Side-chain swaps in a helical minibinder for a cyclic nucleotide-binding domain

The starting design was a 69-residue minibinder with two helices, lying against a cyclic nucleotide-binding domain-containing protein from Chloroflexota.

Target sequence: MVSPELLRRYPFFSGLDEERLVFLAKAAQEDSVAAGEYFFRDGDTLNNLYILMDGEVAITATLPTKGREIVLSSINPGEVFAWSALVPPYQATSAAKAVSPCRVVALDCAPLRTRFAEDHTFGYVIMAQLAQVMRDRIRAMRMETIACLAD

Starting binder sequence: MAYFLLRMVRYLQEVLKIAIYWARRAGDPKYRKLLKEFKRESKEIEREIEREFREYEERERRRERRRAS

The predicted pose of the binder on its target:
């Protein structure tokens, strides 16, 4: 459990009323992960969504034919990752590695998935917010890719 | 990188399908309409990225031919 006020600091939770925010706070914990350790690897079943409080996380993929790990993006403080915990089949599509010592909010998505069936508005508000975060991440990655392709 | 970027766009489309489902269940046609427009935008983004990747590949082929000559 964390305080609801801790969650209010992060834009991902904007637009939630007090009752829904308290529900999320009850499903959340603060955690620490040492540099070099993985939050999860590609294919893992995910139960947690994470918000990075401090440190740096690399989202990586391993190429099937090369076996080499490449960095797809960096996660900075305030940003959300591991959203596959909210999308069937709830399996990671990448790895997440702590590049530095990290502090996170770990949000247990199992009670959240159950709550969406009881509170449909909560379901679409969260999933719509996730979609906005993903769009922003795609735009950032796309801009970086375009910059690398320019002569 | 384009493979992973396109995969992420397709994943966004799945998230939007789920959001639309819950908006329908909640009886919120205004949000449902907005989410459908967002999903249409995501498909446009996918097409744009595919085009950009094709253009990059074509430029690389031209560069390789020039070096080989």
């Amino acid at each position: 459990m964390v305080s609801p006020e801790l969650l209010r600091r992060y834009p991902f939770f904007s637009g939630l009323d007090e009752e829904r925010l308290v529900f999320l706070a009850k499903a959340a914990q603060e955690d620490s992960v040492a540099a070099g350790e993985y939050f999860f690897r590609d294919g893992d079943t995910l139960n947690n969504l994470y918000i990075l409080m401090d440190g740096e996380v690399a989202i990586t993929a391993t190429l099937p034919t090369k076996g080499r790990e490449i960095v797809l993006s960096s996660i900075n403080p305030g940003e959300v990752f591991a959203w596959s915990a909210l999308v069937p089949p709830y399996q990671a599509t990448s790895a997440a590695k702590a590049v530095s010592p990290c502090r996170v909010v770990a949000l247990d998505c199992a009670p959240l998935r159950t709550r969406f069936a009881e509170d449909h508005t909560f379901g679409y508000v969260i999933m719509a917010q996730l979609a906005q975060v993903m769009r922003d991440r795609i735009r950032a990655m796309r801009m970086e890719t375009i910059a690398c392709l320019a002569d | 990188m384009a493979y992973f970027l396109l995969r992420m766009v397709r994943y966004l489309q799945e998230v939007l399908k789920i959001a639309i489902y819950w908006a329908r269940r909640a009886g919120d046609p205004k949000y449902r309409k907005l989410l459908k427009e967002f999903k249409r935008e995501s498909k446009e983004i996918e097409r744009e990225i595919e085009r950009e990747f094709r253009e990059y590949e074509e430029r690389e082929r031209r560069r390789e031919r020039r070096r080989a000559s």

Every structure and binding outcome here was computed, and none was measured.

The binder's first helix ran along a largely helical surface of the target. Binder F4 lay near one end, against target A61, I70 and L72, and W22 lay near the other, against target F116, A117, H120, G123 and Y124. Between them, binder L5, M8, L12 and V15 covered a mostly nonpolar strip from target M127 to M141, while binder Y11 reached target W83 and S84. From the second helix, binder E41 formed a salt bridge with target R135, and E48 and E52 did so with target R142.

Each variant was built on, and compared with, the best design so far, called the template. Swaps always refer to binder residues.

1. V9→Y with Y11→V was predicted to impair binding greatly. In the first helix, V9 had packed against target I138, which the tyrosine only grazed. Y11 had rested on target W83, S84, V87 and M134 and hydrogen-bonded to S84, whereas valine kept only V87 and M134. A short side chain with no polar group probably served this partly polar site poorly, though either swap could have been costly. The starting design remained the template.

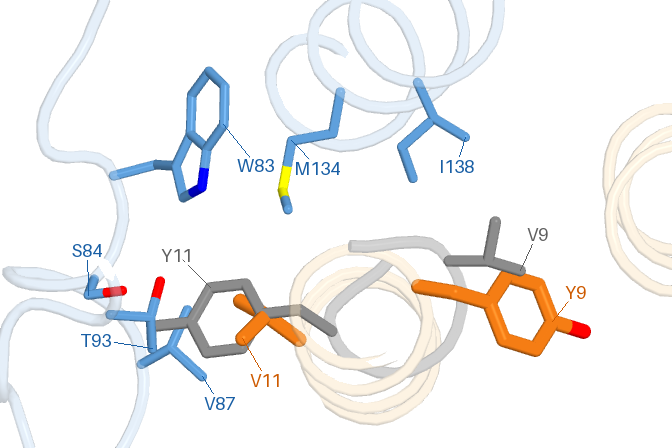
Y11→V and V9→Y near target W83, S84, M134 and I138, with old side chains gray, new ones orange and target residues blue. In every panel, a dashed line is a polar contact in that particular model; the text follows the consensus of the predictions, so the two can differ.

2. With F4→Y, M8→L and L12→Y, computed binding went down. Y4 gained a hydrogen bond to the backbone of target T62 but let go of I70. L8 held target W83 and I138 and lost R137, perhaps because branched leucine reaches less far than methionine. Y12 touched the same target residues as the leucine: A131, M134, R135 and I138. The new hydrogen bond was not enough to carry the set.

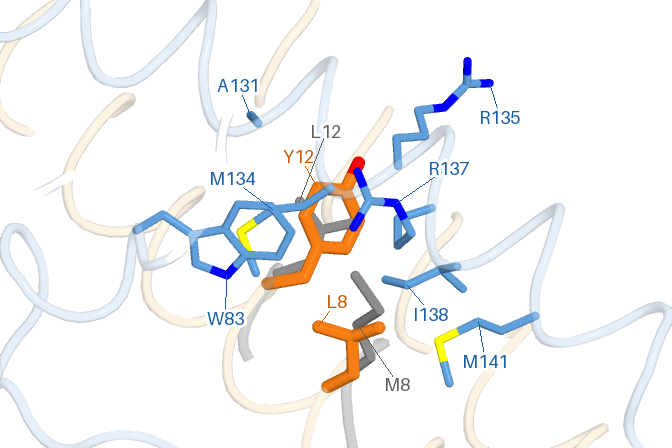
L12→Y and M8→L beside target W83, A131, M134, R137 and I138.

3. D28→V and I49→Q made the modelled interaction much weaker. D28, in the loop between the helices, had hydrogen-bonded to target Y124, which a valine side chain cannot do. In the second helix, I49 had leaned on target R142, while glutamine found no stable partner. Binder E52 also lost its salt bridge to R142, although E41 gained one to target R139. Losses at either site may have contributed.

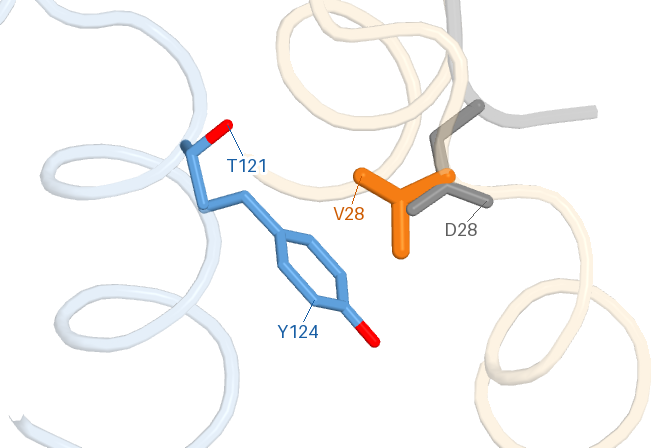
D28→V next to target T121 and Y124.

4. The pair V15→M and I18→L was computed to be strongly unfavorable. V15 had sat among target M127, L130, A131 and M134. The longer methionine left A131 and extended to W83 and V87, while L18 only brushed target M127, where isoleucine had packed. Binder Y11 lost both its contact with W83 and its hydrogen bond to S84, suggesting that methionine crowded its neighbor's site.

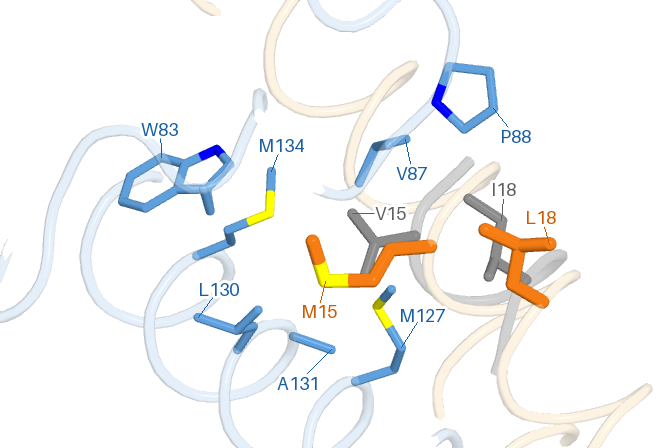
V15→M and I18→L among target W83, V87, P88, M127 and M134.

5. M8→Y together with A19→W was expected to hurt badly. The prediction could not place this binder reliably, so its new contacts were unknown. In the template, M8 lay against target W83, R137 and I138, and A19 against target M127. Large, rigid rings at these two first-helix positions may have kept the helix from settling onto the target.

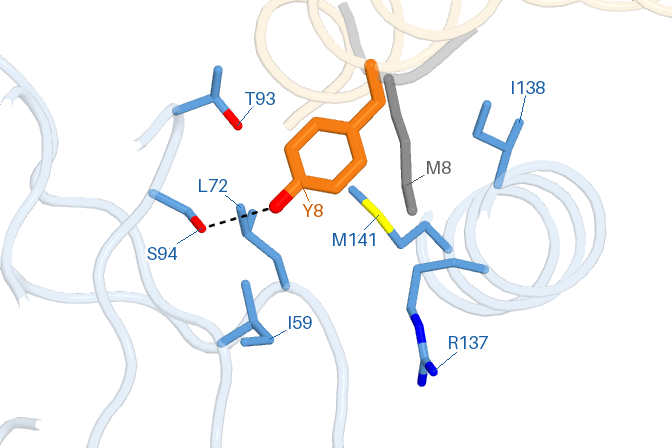
M8→Y with target L72, T93, R137, I138 and M141.

6. Computed binding fell steeply with R25→H, E41→R and E48→Q, and again no dependable bound arrangement emerged. R25 had packed on target H120, with a backbone hydrogen bond between them. E41 and E48 had paired with target R135 and R142. Reversing one negative charge and neutralizing another plausibly suited this arginine-rich surface badly, but the histidine's share could not be separated.

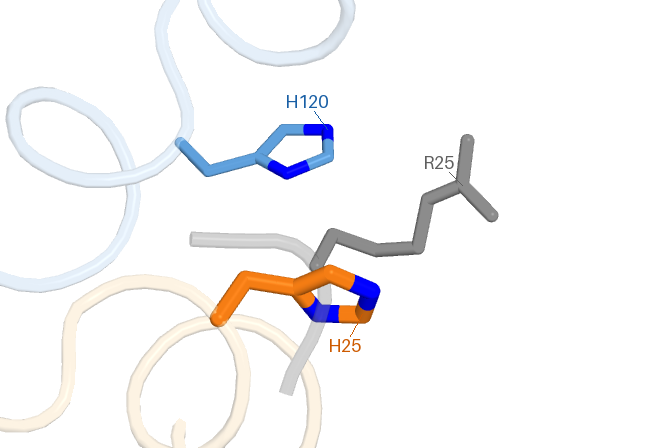
R25→H beside target H120.

7. L12→F and Y56→F were predicted to impair binding severely. F12 kept the leucine's partners, target A131, M134, R135 and I138, and F56 stayed on target L149. Nearby, however, binder L5 lost target I138 and binder L16 lost target A131. The ring at position 12 may have nudged the first helix, though such modest contact changes did not explain so large a drop.

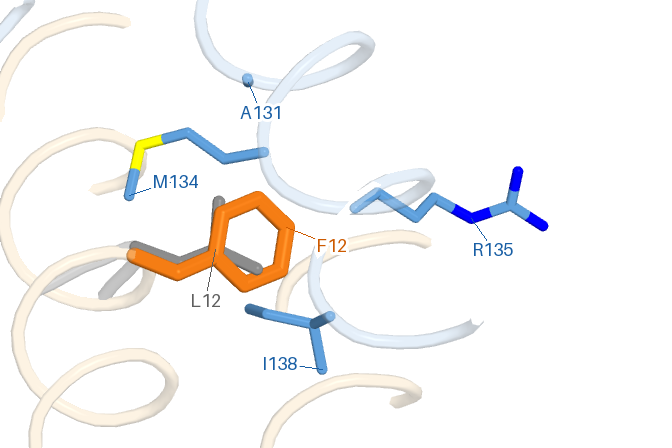
L12→F against target A131, M134, R135 and I138.

8. The modelled interaction got weaker with F4→M, E41→F and E52→V. Of the phenylalanine's partners on the target, M4 kept only L72. F41 spread across target R135, I138 and R139, and V52 touched target L149, but the salt bridges to R135 and R142 from these positions were gone. The added nonpolar contact apparently failed to repay the lost charge pairs and the reduced packing at position 4.

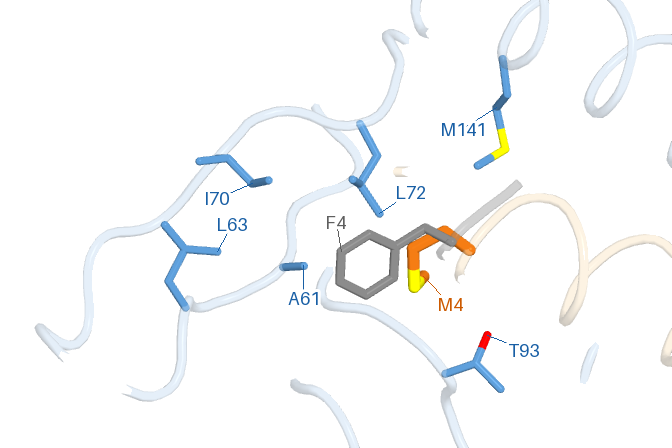
F4→M near target A61, I70 and L72.

9. L12→M, W22→I and E52→Q were computed to be highly unfavorable. The binder moved to a different position on the target. L12 had gripped the middle of the nonpolar strip and W22 the patch from target F116 to Y124, yet neither replacement held a lasting contact. Q52 touched target T145 in place of the salt bridge to R142. Altering two broad contacts and a charge together may have dislodged the original arrangement.

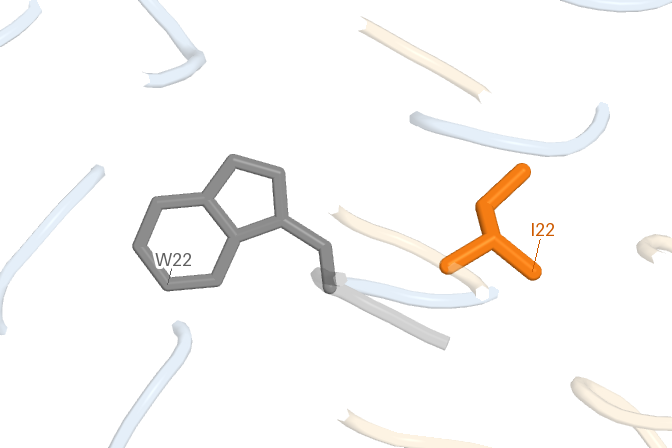
W22→I, with the old binder laid onto the new pose and no target residue close enough to be drawn.

10. Y11→Q with I45→L was predicted to improve binding. Glutamine kept the tyrosine's packing on target V87 and M134 and hydrogen-bonded to both W83 and S84, where tyrosine had bonded only to S84. Its flexible amide can donate and accept hydrogen bonds, which probably suited this polar edge of the strip. In the second helix, L45 packed on target R142, which isoleucine had only skimmed. Binder M1, R7 and M8 also gained packing on target T145, T93 and M141, respectively. Neither swap could be credited alone, and both entered the new template.

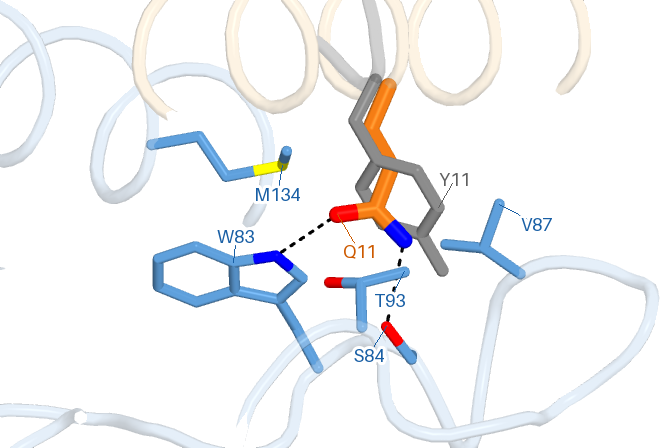
Y11→Q with target W83, S84, V87 and M134.

11. With A19→M and A26→L, computed binding went down sharply. M19 added target Y124 and A128 to the alanine's contact with M127, while L26 kept target H120 and lost Y124. Further along the first helix, binder Q11, V15 and L16 lost target M134, L130 and A131, respectively. The extra bulk seemed to buy local contact at the expense of the helix's central fit.

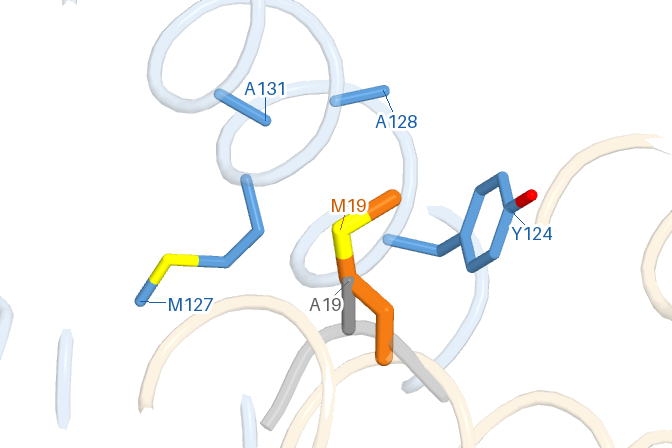
A19→M beside target Y124, M127, A128 and A131.

12. I49→L and F53→L, both in the second helix, were expected to hurt. L49 packed on target R142, which I49 only grazed in this template. F53 had reached target T145, but the smaller leucine touched nothing consistently. Losing the ring's reach may have outweighed the gain, though contacts also shifted at the distant binder residues W22 and R25.

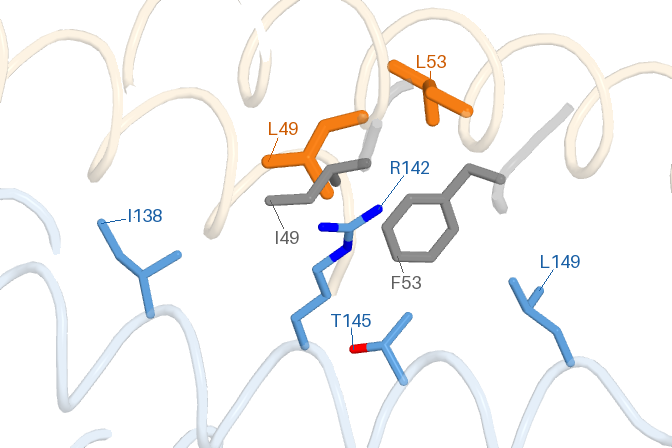
I49→L and F53→L facing target I138, R142, T145 and L149.

13. L5→A, L16→F and F38→L left the modelled interaction far weaker. L5 had covered target I138, M141 and R142, whereas alanine scarcely reached M141. F38, in the second helix, had spanned target A131, Q132 and R135, and leucine kept only R135. F16 merely retained the contact with target A131. Shrinking two well-packed side chains was the likeliest cost.

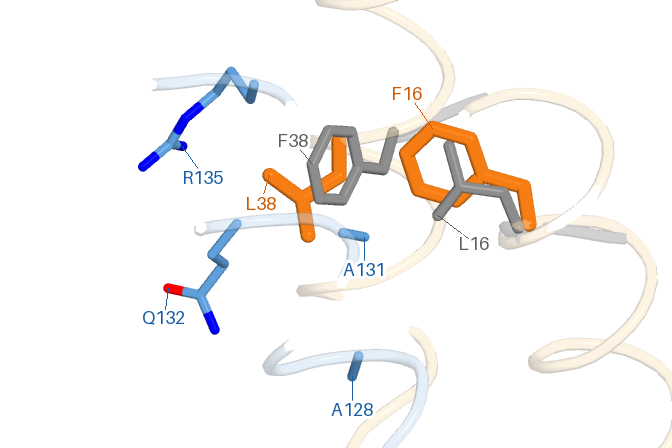
F38→L and L16→F near target A128, A131, Q132 and R135.

14. The combination R25→Y, L35→F and R63→L was computed to be very unfavorable. Y25 stayed on target H120 without the backbone hydrogen bond, and L63 gave up the arginine's salt bridge to target D151. F35 added target Y124 to the leucine's contact with A128, but binder L16, A19 and A26 lost target A131, M127 and Y124, respectively. The larger ring in the second helix may have displaced the first.

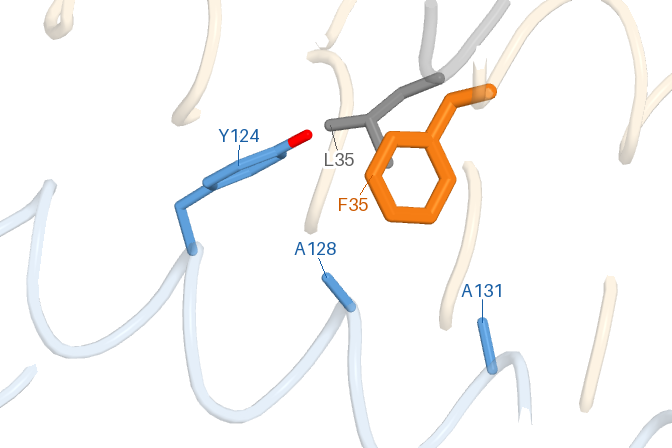
L35→F next to target Y124, A128 and A131.

15. W22→S, E52→Y and F53→S were predicted to impair binding. Of the broad target patch under the tryptophan, serine touched only Y124. Y52 traded the salt bridge with target R142 for packing on I146 and L149, and S53 lost target T145. The two small polar side chains probably left exposed much of the surface that the rings had covered.

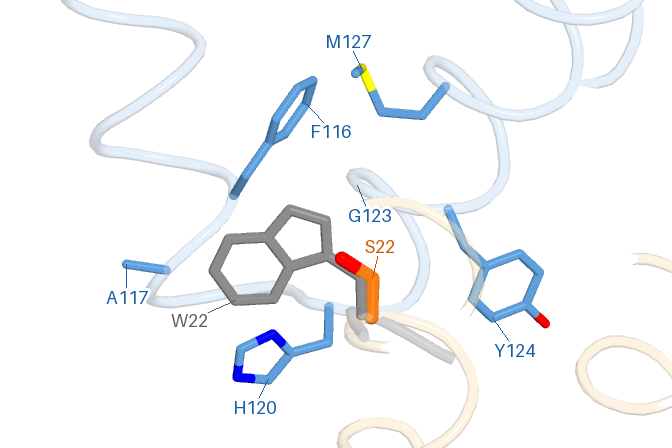
W22→S with target F116, A117, H120, G123 and Y124.

16. Computed binding dropped with W22→F and A26→L. Phenylalanine covered much the same target patch as tryptophan, exchanging A117 for M127. L26 added target T121 to the alanine's H120 and Y124. Binder D28, however, came away from Y124, and the backbone hydrogen bond between binder R25 and H120 disappeared. Leucine may have crowded the end of the helix, but the contacts did not single out either swap.

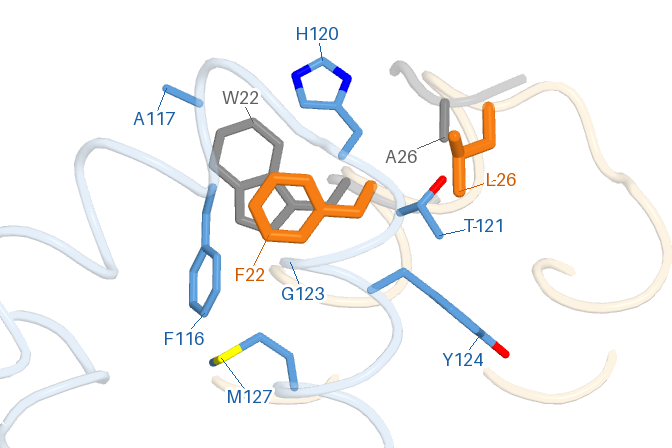
W22→F and A26→L among target F116, H120, T121, Y124 and M127.

17. V15→W, A19→F and A26→L were expected to hurt greatly. No trustworthy placement of the binder was found. The original small side chains had all faced the target, V15 near M127 and M134, A19 on M127, and A26 on H120 and Y124. Enlarging all of them probably left the first helix too little room to lie flat.

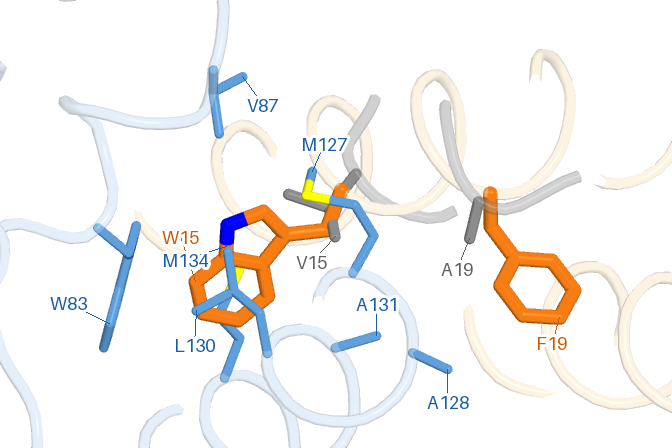
V15→W and A19→F, with the variant laid onto the earlier design's pose, near target W83, M127, A131 and M134.

18. With A2→Y, W22→F and Y31→R, the modelled interaction got stronger. At the start of the first helix, A2 had made no lasting contact, while tyrosine reached target T145 and L149. F22 again covered target F116, H120, G123, Y124 and M127. In the second helix, R31 kept the tyrosine's contact with target Y124 but lost A128. The hydrogen bonds from binder R25 and D28 were lost, so neither appeared essential. Since W22→F had also featured in the unfavorable variant 16, its partner swaps evidently mattered. The new packing at position 2 was a plausible, though unisolated, source of the gain. All three swaps were kept.

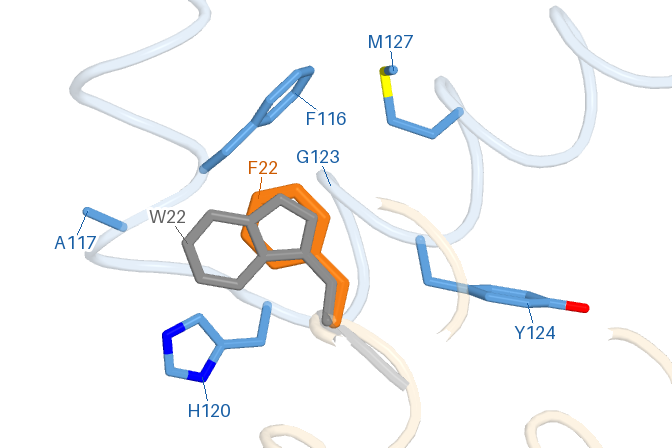
W22→F against target F116, H120, G123, Y124 and M127.

Variant 18 was the best design overall, carrying A2→Y, Y11→Q, W22→F, Y31→R and I45→L. It was predicted to bind better than the starting design, and its interface was modelled with confidence.

Final binder sequence: MYYFLLRMVRQLQEVLKIAIYFARRAGDPKRRKLLKEFKRESKELEREIEREFREYEERERRRERRRAS

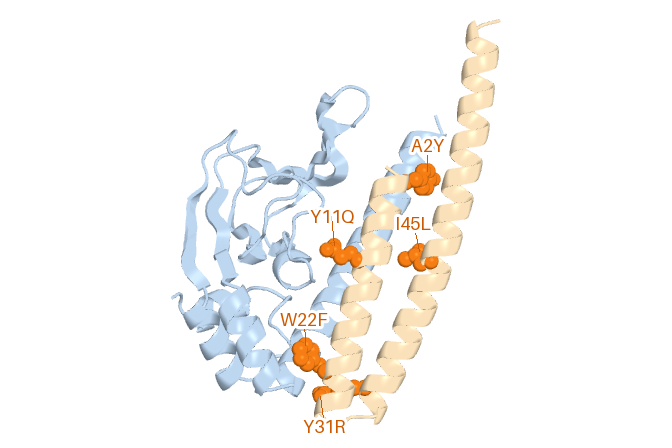
The whole final complex, with the target pale blue, the binder pale orange and the side chains that differ from the start as orange spheres.

What the predictions favored on this target was a closely seated first helix. Binder L5, M8, L12 and V15 supplied aliphatic packing along the target strip from M127 to M141, and A19 and A26 stayed small. Position 11 suited a hydrogen-bonding side chain, such as glutamine, facing target W83 and S84. Aromatic rings were favored at position 22 for the patch around target Y124, at 4 beside L72, at 38 beside A131 and R135, and possibly at 2 beside T145 and L149. On the second helix, glutamates at 41, 48 and 52 complemented target R135 and R142, with L45 packing against R142.

Because swaps always came in groups, these preferences were inferences. The predictions argued against rings at binder positions 8 and 12, extra bulk at 15, 19 and 26, much smaller side chains at 5 and 22, and removal of the acidic partners of the target's arginines.